Nanobody substitutions against a RelE/ParE family toxin

The target is a type II toxin-antitoxin system RelE/ParE family toxin from Paratractidigestivibacter sp.

Target sequence: MACKVFESLEARRDLWGTLEYLESVDETGKVVRDLAAGYKAFKQNVEKFPEMYPYSTEPRLCACGCRRARAGKYIVLYKYESGEVKVAHLFHQAQDYAKLV

Starting nanobody, numbered sequentially along the chain: EVQLVESGGGLVQAGDSLRLSCTASGRIYSSDLMAWFRQAPGKEREFVSVIDLEDGAADYADSVRGRFSISADSAKNTVYLQMNSLKPEDTAVYYCAVIEDYDDDDDDGGVDLLHWGQGTQVTVSS

Computed backbone of the complex, before any changes:
Amino acid sequence: MACKVFESLEARRDLWGTLEYLESVDETGKVVRDLAAGYKAFKQNVEKFPEMYPYSTEPRLCACGCRRARAGKYIVLYKYESGEVKVAHLFHQAQDYAKLV
Amino acid sequence: EVQLVESGGGLVQAGDSLRLSCTASGRIYSSDLMAWFRQAPGKEREFVSVIDLEDGAADYADSVRGRFSISADSAKNTVYLQMNSLKPEDTAVYYCAVIEDYDDDDDDGGVDLLHWGQGTQVTVSS
Repeated sequence: MACKVFESLEARRDLWGTLEYLESVDETGKVVRDLAAGYKAFKQNVEKFPEMYPYSTEPRLCACGCRRARAGKYIVLYKYESGEVKVAHLFHQAQDYAKLV
Repeated sequence: EVQLVESGGGLVQAGDSLRLSCTASGRIYSSDLMAWFRQAPGKEREFVSVIDLEDGAADYADSVRGRFSISADSAKNTVYLQMNSLKPEDTAVYYCAVIEDYDDDDDDGGVDLLHWGQGTQVTVSS
């Protein structure tokens, strides 16, 4: 059965802020479309299979139960707890995001 | 287009081991994940295990953790599922899958990032 996906306030801010920035700097629109499509696909996948993405390899994030998925060049951090998917953050893959959370 | 061929299924006794293989032909990227799912009669398909081809990170559903081990041989485009201490509850059709990082820049009507093989039957008798 599909499970419900919740987006934290931090995740929404990360996503909106990233999209707004990319629209301001991306001359082609490709990076915005890649992120939007990748994020949509991520949500569709975890609704059906919430455990399909591996735990983060970062020790602190792994200890917190954070899983990681890719959406274009971005990493989506989420947890699967109590039958629900909770999206926690979104970061660019080049960032040292373990230090930012 | 990626094609996935599973092999190694069969009939075994509880407590036995079995090794499944999945060979991919076509385009597989290091950013992709490869995974095993399974479907028991009358049940929905469920996640079993995943491996990140880039760094080798692996994870497992709780029901198989500690008994199953996933690995990959990128030179052969092959991923393996070593299944130890098999139980009758493990009886299912096992499917190999590719989880693409991104699949939305093509206009052919599909946005499904999961690509499935045809499955291999594993039957564990008590």

All the structures and binding effects we discuss are computed predictions, and none comes from an experiment.

1. We begin with tyrosine in place of the nanobody's Asp32 in CDR1 and aspartate in place of Val111 in CDR3. Asp32 has no stable partner, and Val111 only grazes the target's Gln44. The candidate ranks better and becomes our template, the design we build on. Neither new residue holds a contact, though the nanobody's Leu33 now reaches target Pro54, so the cause of the gain is unclear.

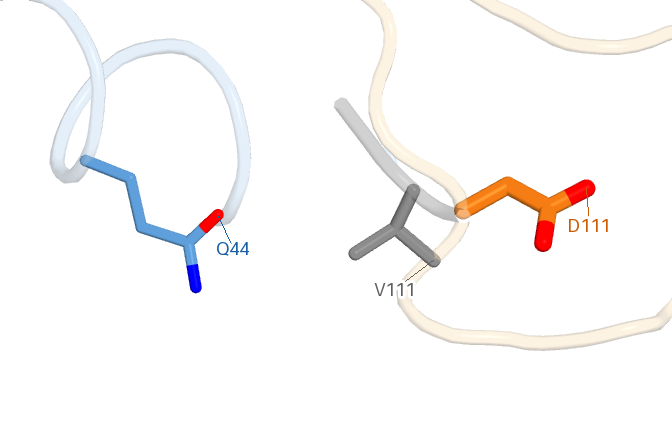
Aspartate in place of Val111 near Gln44, with the old side chain gray, the new one orange and target residues blue. Each close-up shows one of several predicted models, with close polar atoms joined by dashes; the description keeps to bonds found in a majority of the models.

2. Next come aspartate in place of Ser31 in CDR1 and leucine in place of Ala57 in CDR2. Ser31 makes no lasting contact, while Ala57 brushes the target's Thr57 and Arg68. This ranks far worse, and we keep the template. The complex cannot be modelled reliably, so crowding by leucine is only a guess.

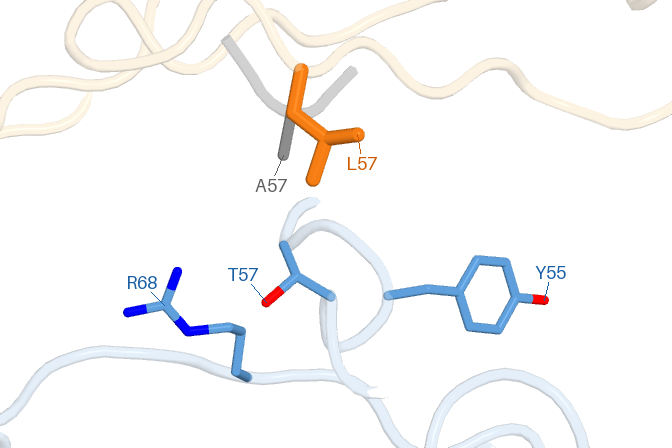
Leucine in place of Ala57, with target Tyr55, Thr57 and Arg68.

3. In CDR2 we try threonine in place of Val50, which rests against target Pro54, and aspartate in place of Glu54, which forms a salt bridge with target Arg70. The ranking is about the same, so neither is kept. Threonine retains Pro54 and adds contact with target Met52, including a hydrogen bond to its backbone. Asp54 keeps the bridge, and the nanobody's Asp101 gains one to Arg70. Burying a polar group may offset what the new bonds offer.

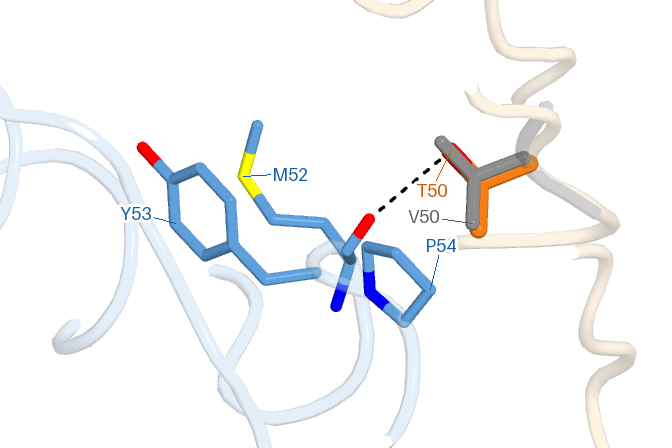
Threonine in place of Val50, with target Met52, Tyr53 and Pro54.

4. In CDR3 we put proline in place of Asp103 and asparagine in place of Asp104. Asp103 skims the target's Asp34, and Asp104 lies near that same negative charge. The candidate ranks about level, and the template stays. Proline settles against target Ala37 and Ala41, while asparagine finds no regular partner. The repulsion that is removed may have cost little.

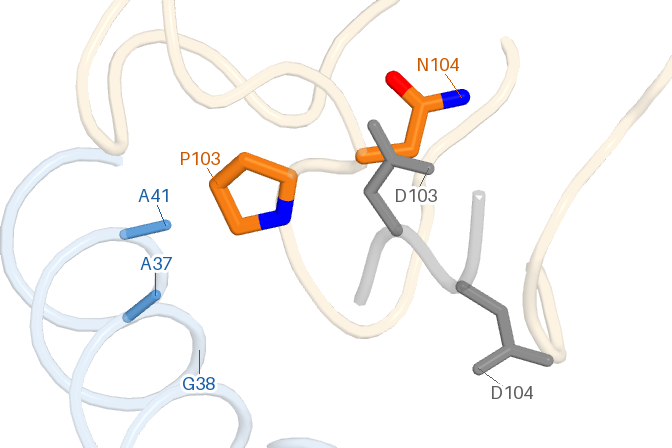
Proline and asparagine in place of Asp103 and Asp104, the old binder overlaid on the new pose, with target Ala37, Gly38 and Ala41.

5. Now take glutamate in place of Asp52 in CDR2 and glycine in place of Asp101 in CDR3. Asp52 pairs with the target's Arg68, and Asp101 leans on its Arg70. The result ranks far worse and is dropped. Glutamate bridges to both arginines, while glycine only skirts Arg70 and Gly72. The longer acid may fit poorly despite its pairing, or glycine may loosen the loop.

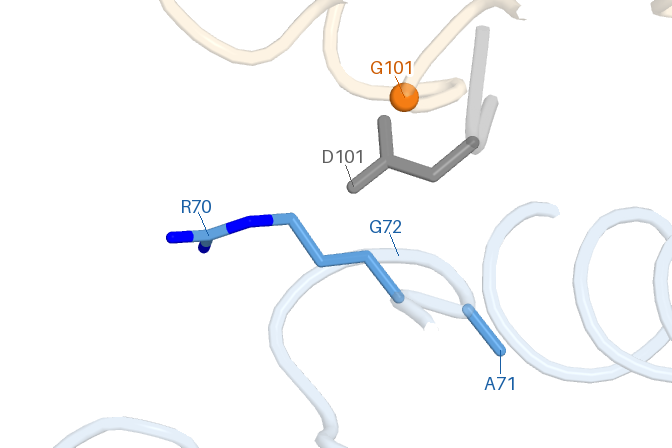
Glycine in place of Asp101, with target Arg70, Ala71 and Gly72.

6. Here we have glutamine in place of both Asp59 and Asp101. Asp59, in CDR2, touches target Tyr55 and forms a salt bridge with Arg67, while Asp101 lies against Arg70. This candidate ranks worse, and we set it aside. Gln101 keeps its contact and hydrogen-bonds to the Arg70 backbone. Gln59 meets Pro54 and Tyr55 but gives up the bridge, a plausible cost. The nanobody's Leu114 also loses target Met52.

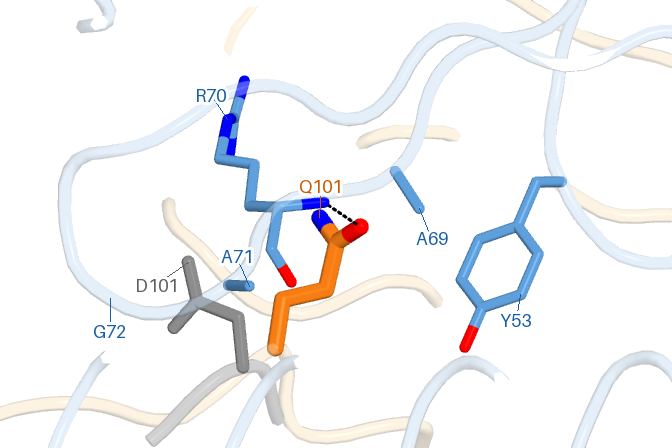
Glutamine in place of Asp101, with target Tyr53, Ala69, Arg70, Ala71 and Gly72.

7. We next put leucine in place of both Asp59, the partner of target Tyr55 and Arg67, and Ile99, a CDR3 residue nestled against target Met52 and Tyr53. Against the template, it ranks far worse and is discarded. No dependable binding arrangement emerges. Leucine cannot balance the charge of Arg67, although the change in branching at position 99 could matter too.

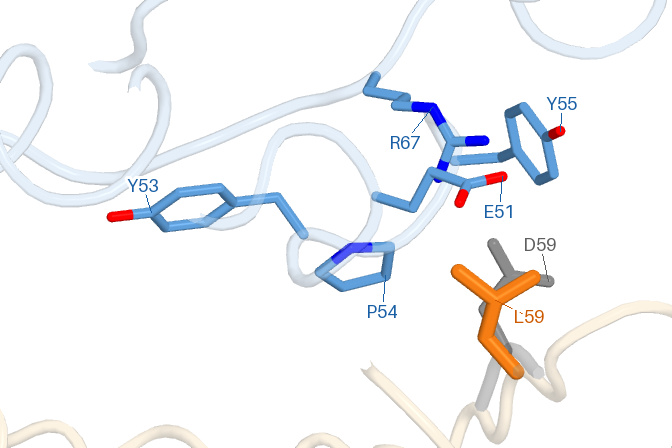
Leucine in place of Asp59, with target Glu51, Tyr53, Pro54, Tyr55 and Arg67.

8. Within CDR3 we try proline in place of Ile99, which contacts target Met52 and Tyr53, and serine in place of Leu113, which contacts target Ala41. The pair ranks better and gives us a new template. Proline only brushes Asn45 and Met52. Serine keeps Ala41 and hydrogen-bonds to Gln44 and, through backbone, to Asn45. Elsewhere the nanobody's Asp112 pairs with Lys48, its Phe37 reaches Met52 and its Ala57 reaches Pro54, while Asp101 leaves Arg70. The loop seems to reseat along the polar side of the target helix.

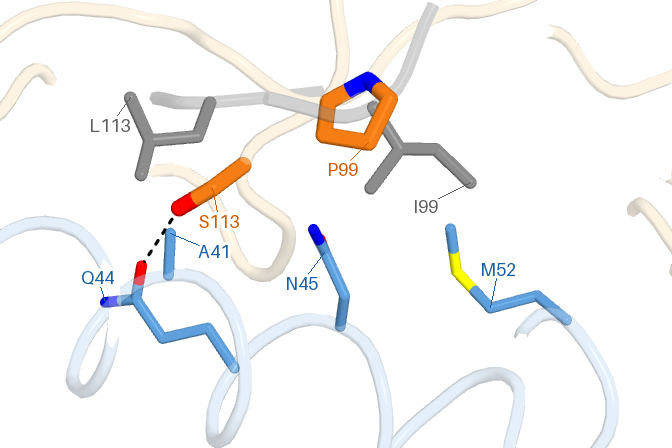
Serine in place of Leu113 and proline in place of Ile99, the old binder overlaid on the new pose, with target Ala41, Gln44, Asn45 and Met52.

9. Staying in CDR3, we put proline in place of Asp101 and alanine in place of Gly110, neither of which has a persistent contact in this template. The candidate ranks better, and both substitutions carry forward. Pro101 lightly meets target Ala37 and Ala41. Ala110 and Ser113 gain backbone hydrogen bonds to Gln44, and the nanobody's Tyr102 bonds backbone to backbone with Ala37. Both substitutions restrict flexibility, which may hold the loop in a shape that suits the helix.

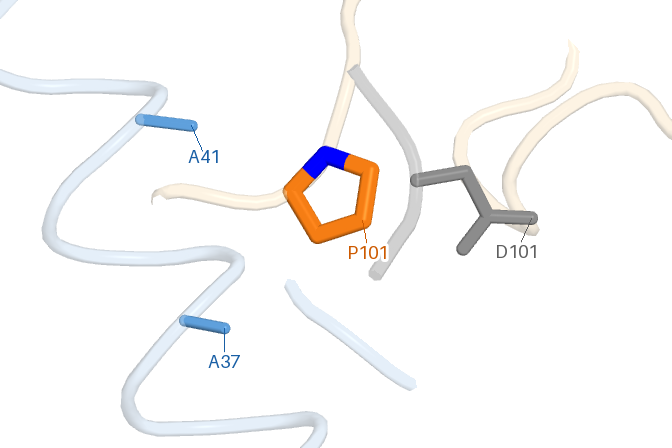
Proline in place of Asp101, the old binder overlaid on the new pose, with target Ala37 and Ala41.

10. Consider tyrosine in place of Asp59 and arginine in place of Pro99. The aspartate still engages target Tyr55 and Arg67, and the proline sits lightly by target Asn45 and Met52. This ranks far worse, leaving the template unchanged. The binder's placement becomes uncertain. Again the acid facing Arg67 is gone, and a long, charged arginine may also disrupt the loop.

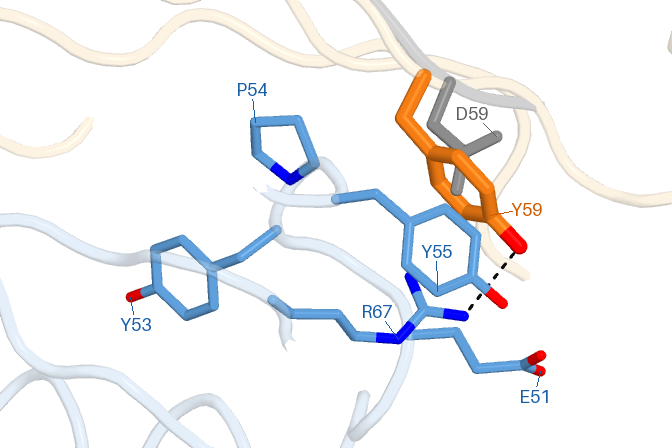
Tyrosine in place of Asp59, with target Glu51, Tyr53, Pro54, Tyr55 and Arg67.

11. We turn to glutamine in place of Asp55 in CDR2 and phenylalanine in place of Leu114 in CDR3. Asp55 bridges to the target's Arg68 and Arg70, and Leu114 fits against its Asn45, Phe49 and Met52. The candidate ranks far worse and is not kept. Glutamine hydrogen-bonds to Thr57 and touches Arg68, but its salt bridges are gone, as is the one from Asp52 to Arg70. Phenylalanine misses Phe49. The nanobody's Tyr32 gains a hold on Arg70, apparently too little to compensate.

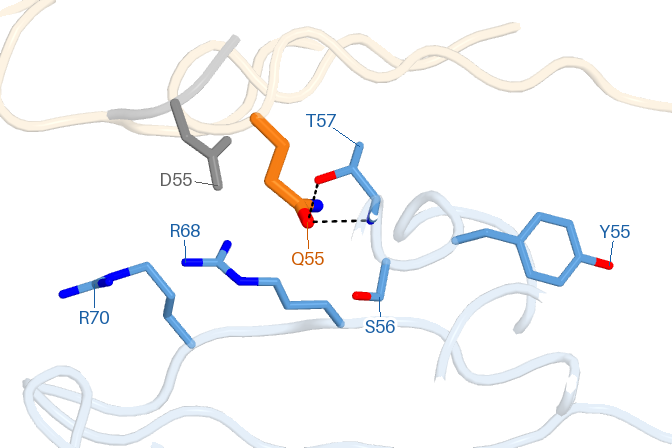
Glutamine in place of Asp55, with target Tyr55, Ser56, Thr57, Arg68 and Arg70.

12. In CDR1 we put valine in place of Tyr29 and arginine in place of Leu33. Tyr29 lies on target Gly38 and hydrogen-bonds to the backbone there and at Asp34, while Leu33 sits against target Tyr53 and Pro54. This one ranks far worse, so the template stands. There is no trustworthy model to inspect, but valine lacks the tyrosine hydroxyl, and arginine would bring charge to a hydrophobic patch near the target's own arginines.

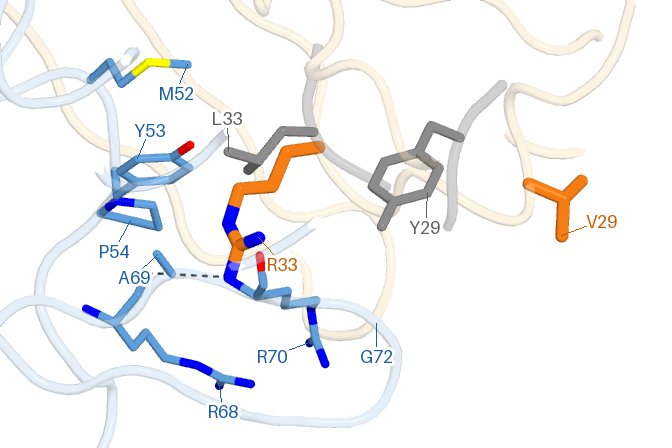
Arginine in place of Leu33 and valine in place of Tyr29, with target Met52, Tyr53, Pro54, Arg68, Ala69, Arg70 and Gly72.

13. Now we try isoleucine in place of Leu33, beside target Tyr53 and Pro54, and valine in place of Leu114, beside target Asn45, Phe49 and Met52. The pair ranks far worse and is dropped. Isoleucine keeps both partners, but valine no longer reaches Asn45. The nanobody's Tyr102 loses Ala41 and its bond to Ala37, and Phe47 loses Met52, although Pro99 moves onto it. Branching close to the backbone may disturb the fit even when the chemistry stays hydrophobic.

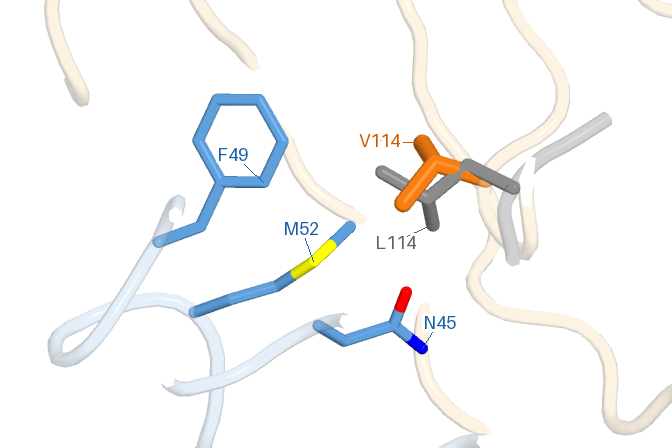
Valine in place of Leu114, with target Asn45, Phe49 and Met52.

14. Take asparagine in place of Tyr32, which grazes target Arg70, and glutamate in place of Pro99, in slight contact with target Asn45 and Met52. We get a candidate that ranks far worse, and we retain the template. Asparagine still grazes Arg70, and glutamate hydrogen-bonds to Tyr53. However, the nanobody's Asp52 and Asp55 lose their bridges to Arg70, Tyr102 loses its bond to Ala37, and Asp103 nears the like charge of target Asp34. These shifts suggest that one or both old residues help to position the loops.

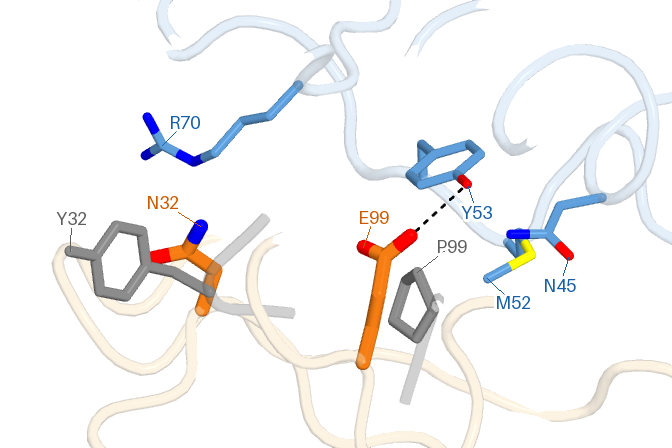
Glutamate in place of Pro99 and asparagine in place of Tyr32, with target Asn45, Met52, Tyr53 and Arg70.

15. Here is tryptophan in place of Leu33 with glycine in place of Asp52. The leucine covers target Tyr53 and Pro54, and the aspartate pairs with target Arg68 and Arg70. It ranks far worse, and neither substitution is kept. The prediction settles on no convincing complex. Tryptophan may be too bulky, and glycine leaves no charge to offer the arginines.

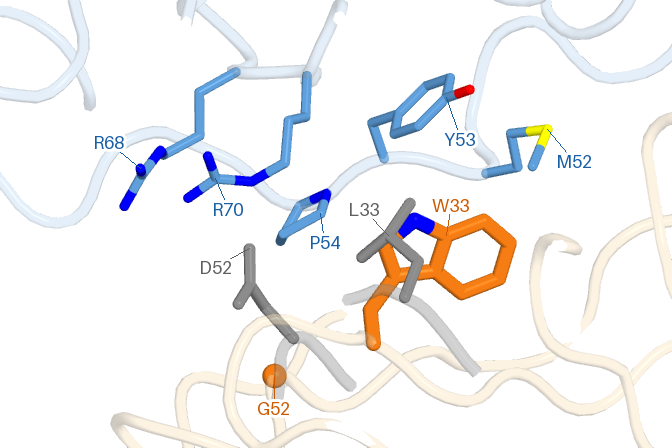
Tryptophan in place of Leu33 and glycine in place of Asp52, with target Met52, Tyr53, Pro54, Arg68 and Arg70.

16. In CDR2 we put tyrosine in place of Glu54, which rests on target Arg70, and asparagine in place of Asp55, which bridges to Arg68 and Arg70. The candidate ranks far worse and is set aside. Tyrosine finds no stable partner, and asparagine only brushes target Thr57. Even the unchanged Asp52 loses its bridges, and Tyr102 loses its bond to Ala37. The acids seem to work as a cluster.

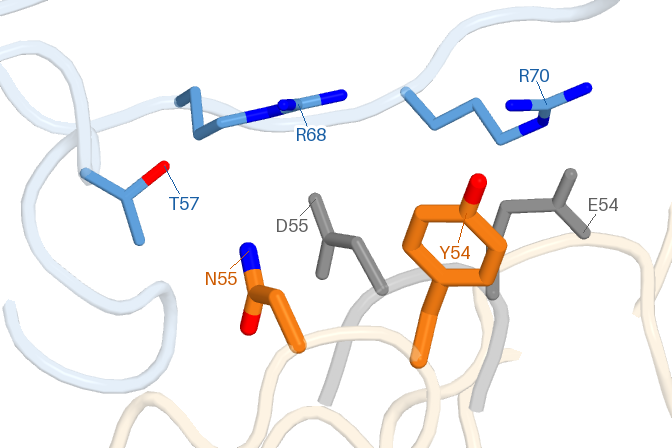
Asparagine in place of Asp55 and tyrosine in place of Glu54, with target Thr57, Arg68 and Arg70.

The best design is candidate 9, which carries Tyr32, Pro99, Pro101, Ala110, Asp111 and Ser113. It ranks far better than the start, and its interface is predicted with confidence.

Final sequence: EVQLVESGGGLVQAGDSLRLSCTASGRIYSSYLMAWFRQAPGKEREFVSVIDLEDGAADYADSVRGRFSISADSAKNTVYLQMNSLKPEDTAVYYCAVPEPYDDDDDDGADDSLHWGQGTQVTVSS

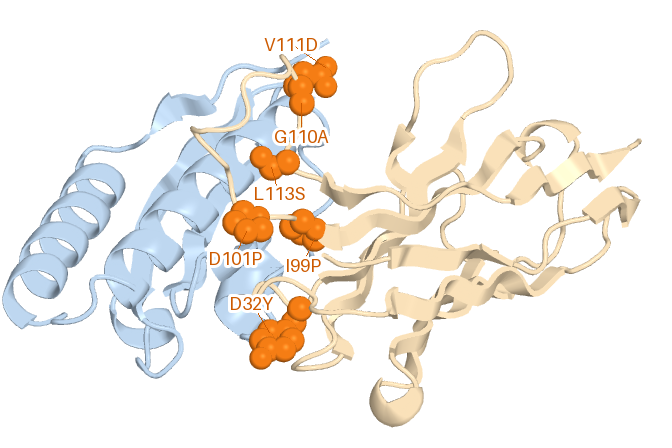
The whole final complex, with the target pale blue, the binder pale orange and the side chains that differ from the start as orange spheres.

So what does this target want? Because the substitutions come in pairs, any preference at a single position is an inference. The predictions favor acids in CDR2, with Asp52 and Asp55 facing the target's Arg68 and Arg70, Glu54 alongside, and Asp59 facing Arg67. Around the target's Phe49, Met52, Tyr53 and Pro54, they favor closely fitting hydrophobic residues: leucines at nanobody positions 33 and 114, supported by framework Phe37, Phe47 and Trp116.

Along the target helix, the models favor a restrained CDR3 with prolines at 99 and 101. Tyr102, Ala110 and a small, polar Ser113 supply hydrogen bonds to target Ala37, Gln44 and Asn45, while Tyr29 of CDR1 bonds to the helix backbone. The nanobody's Asp104 pairs with Lys40, and Asp111 and Asp112 pair with Lys48.

The predictions argue against neutralizing Asp52, Asp55 or Asp59, reshaping either leucine, or putting a charge at position 99. They also caution against trusting a new hydrogen bond or salt bridge alone, since several candidates gain one and still rank worse.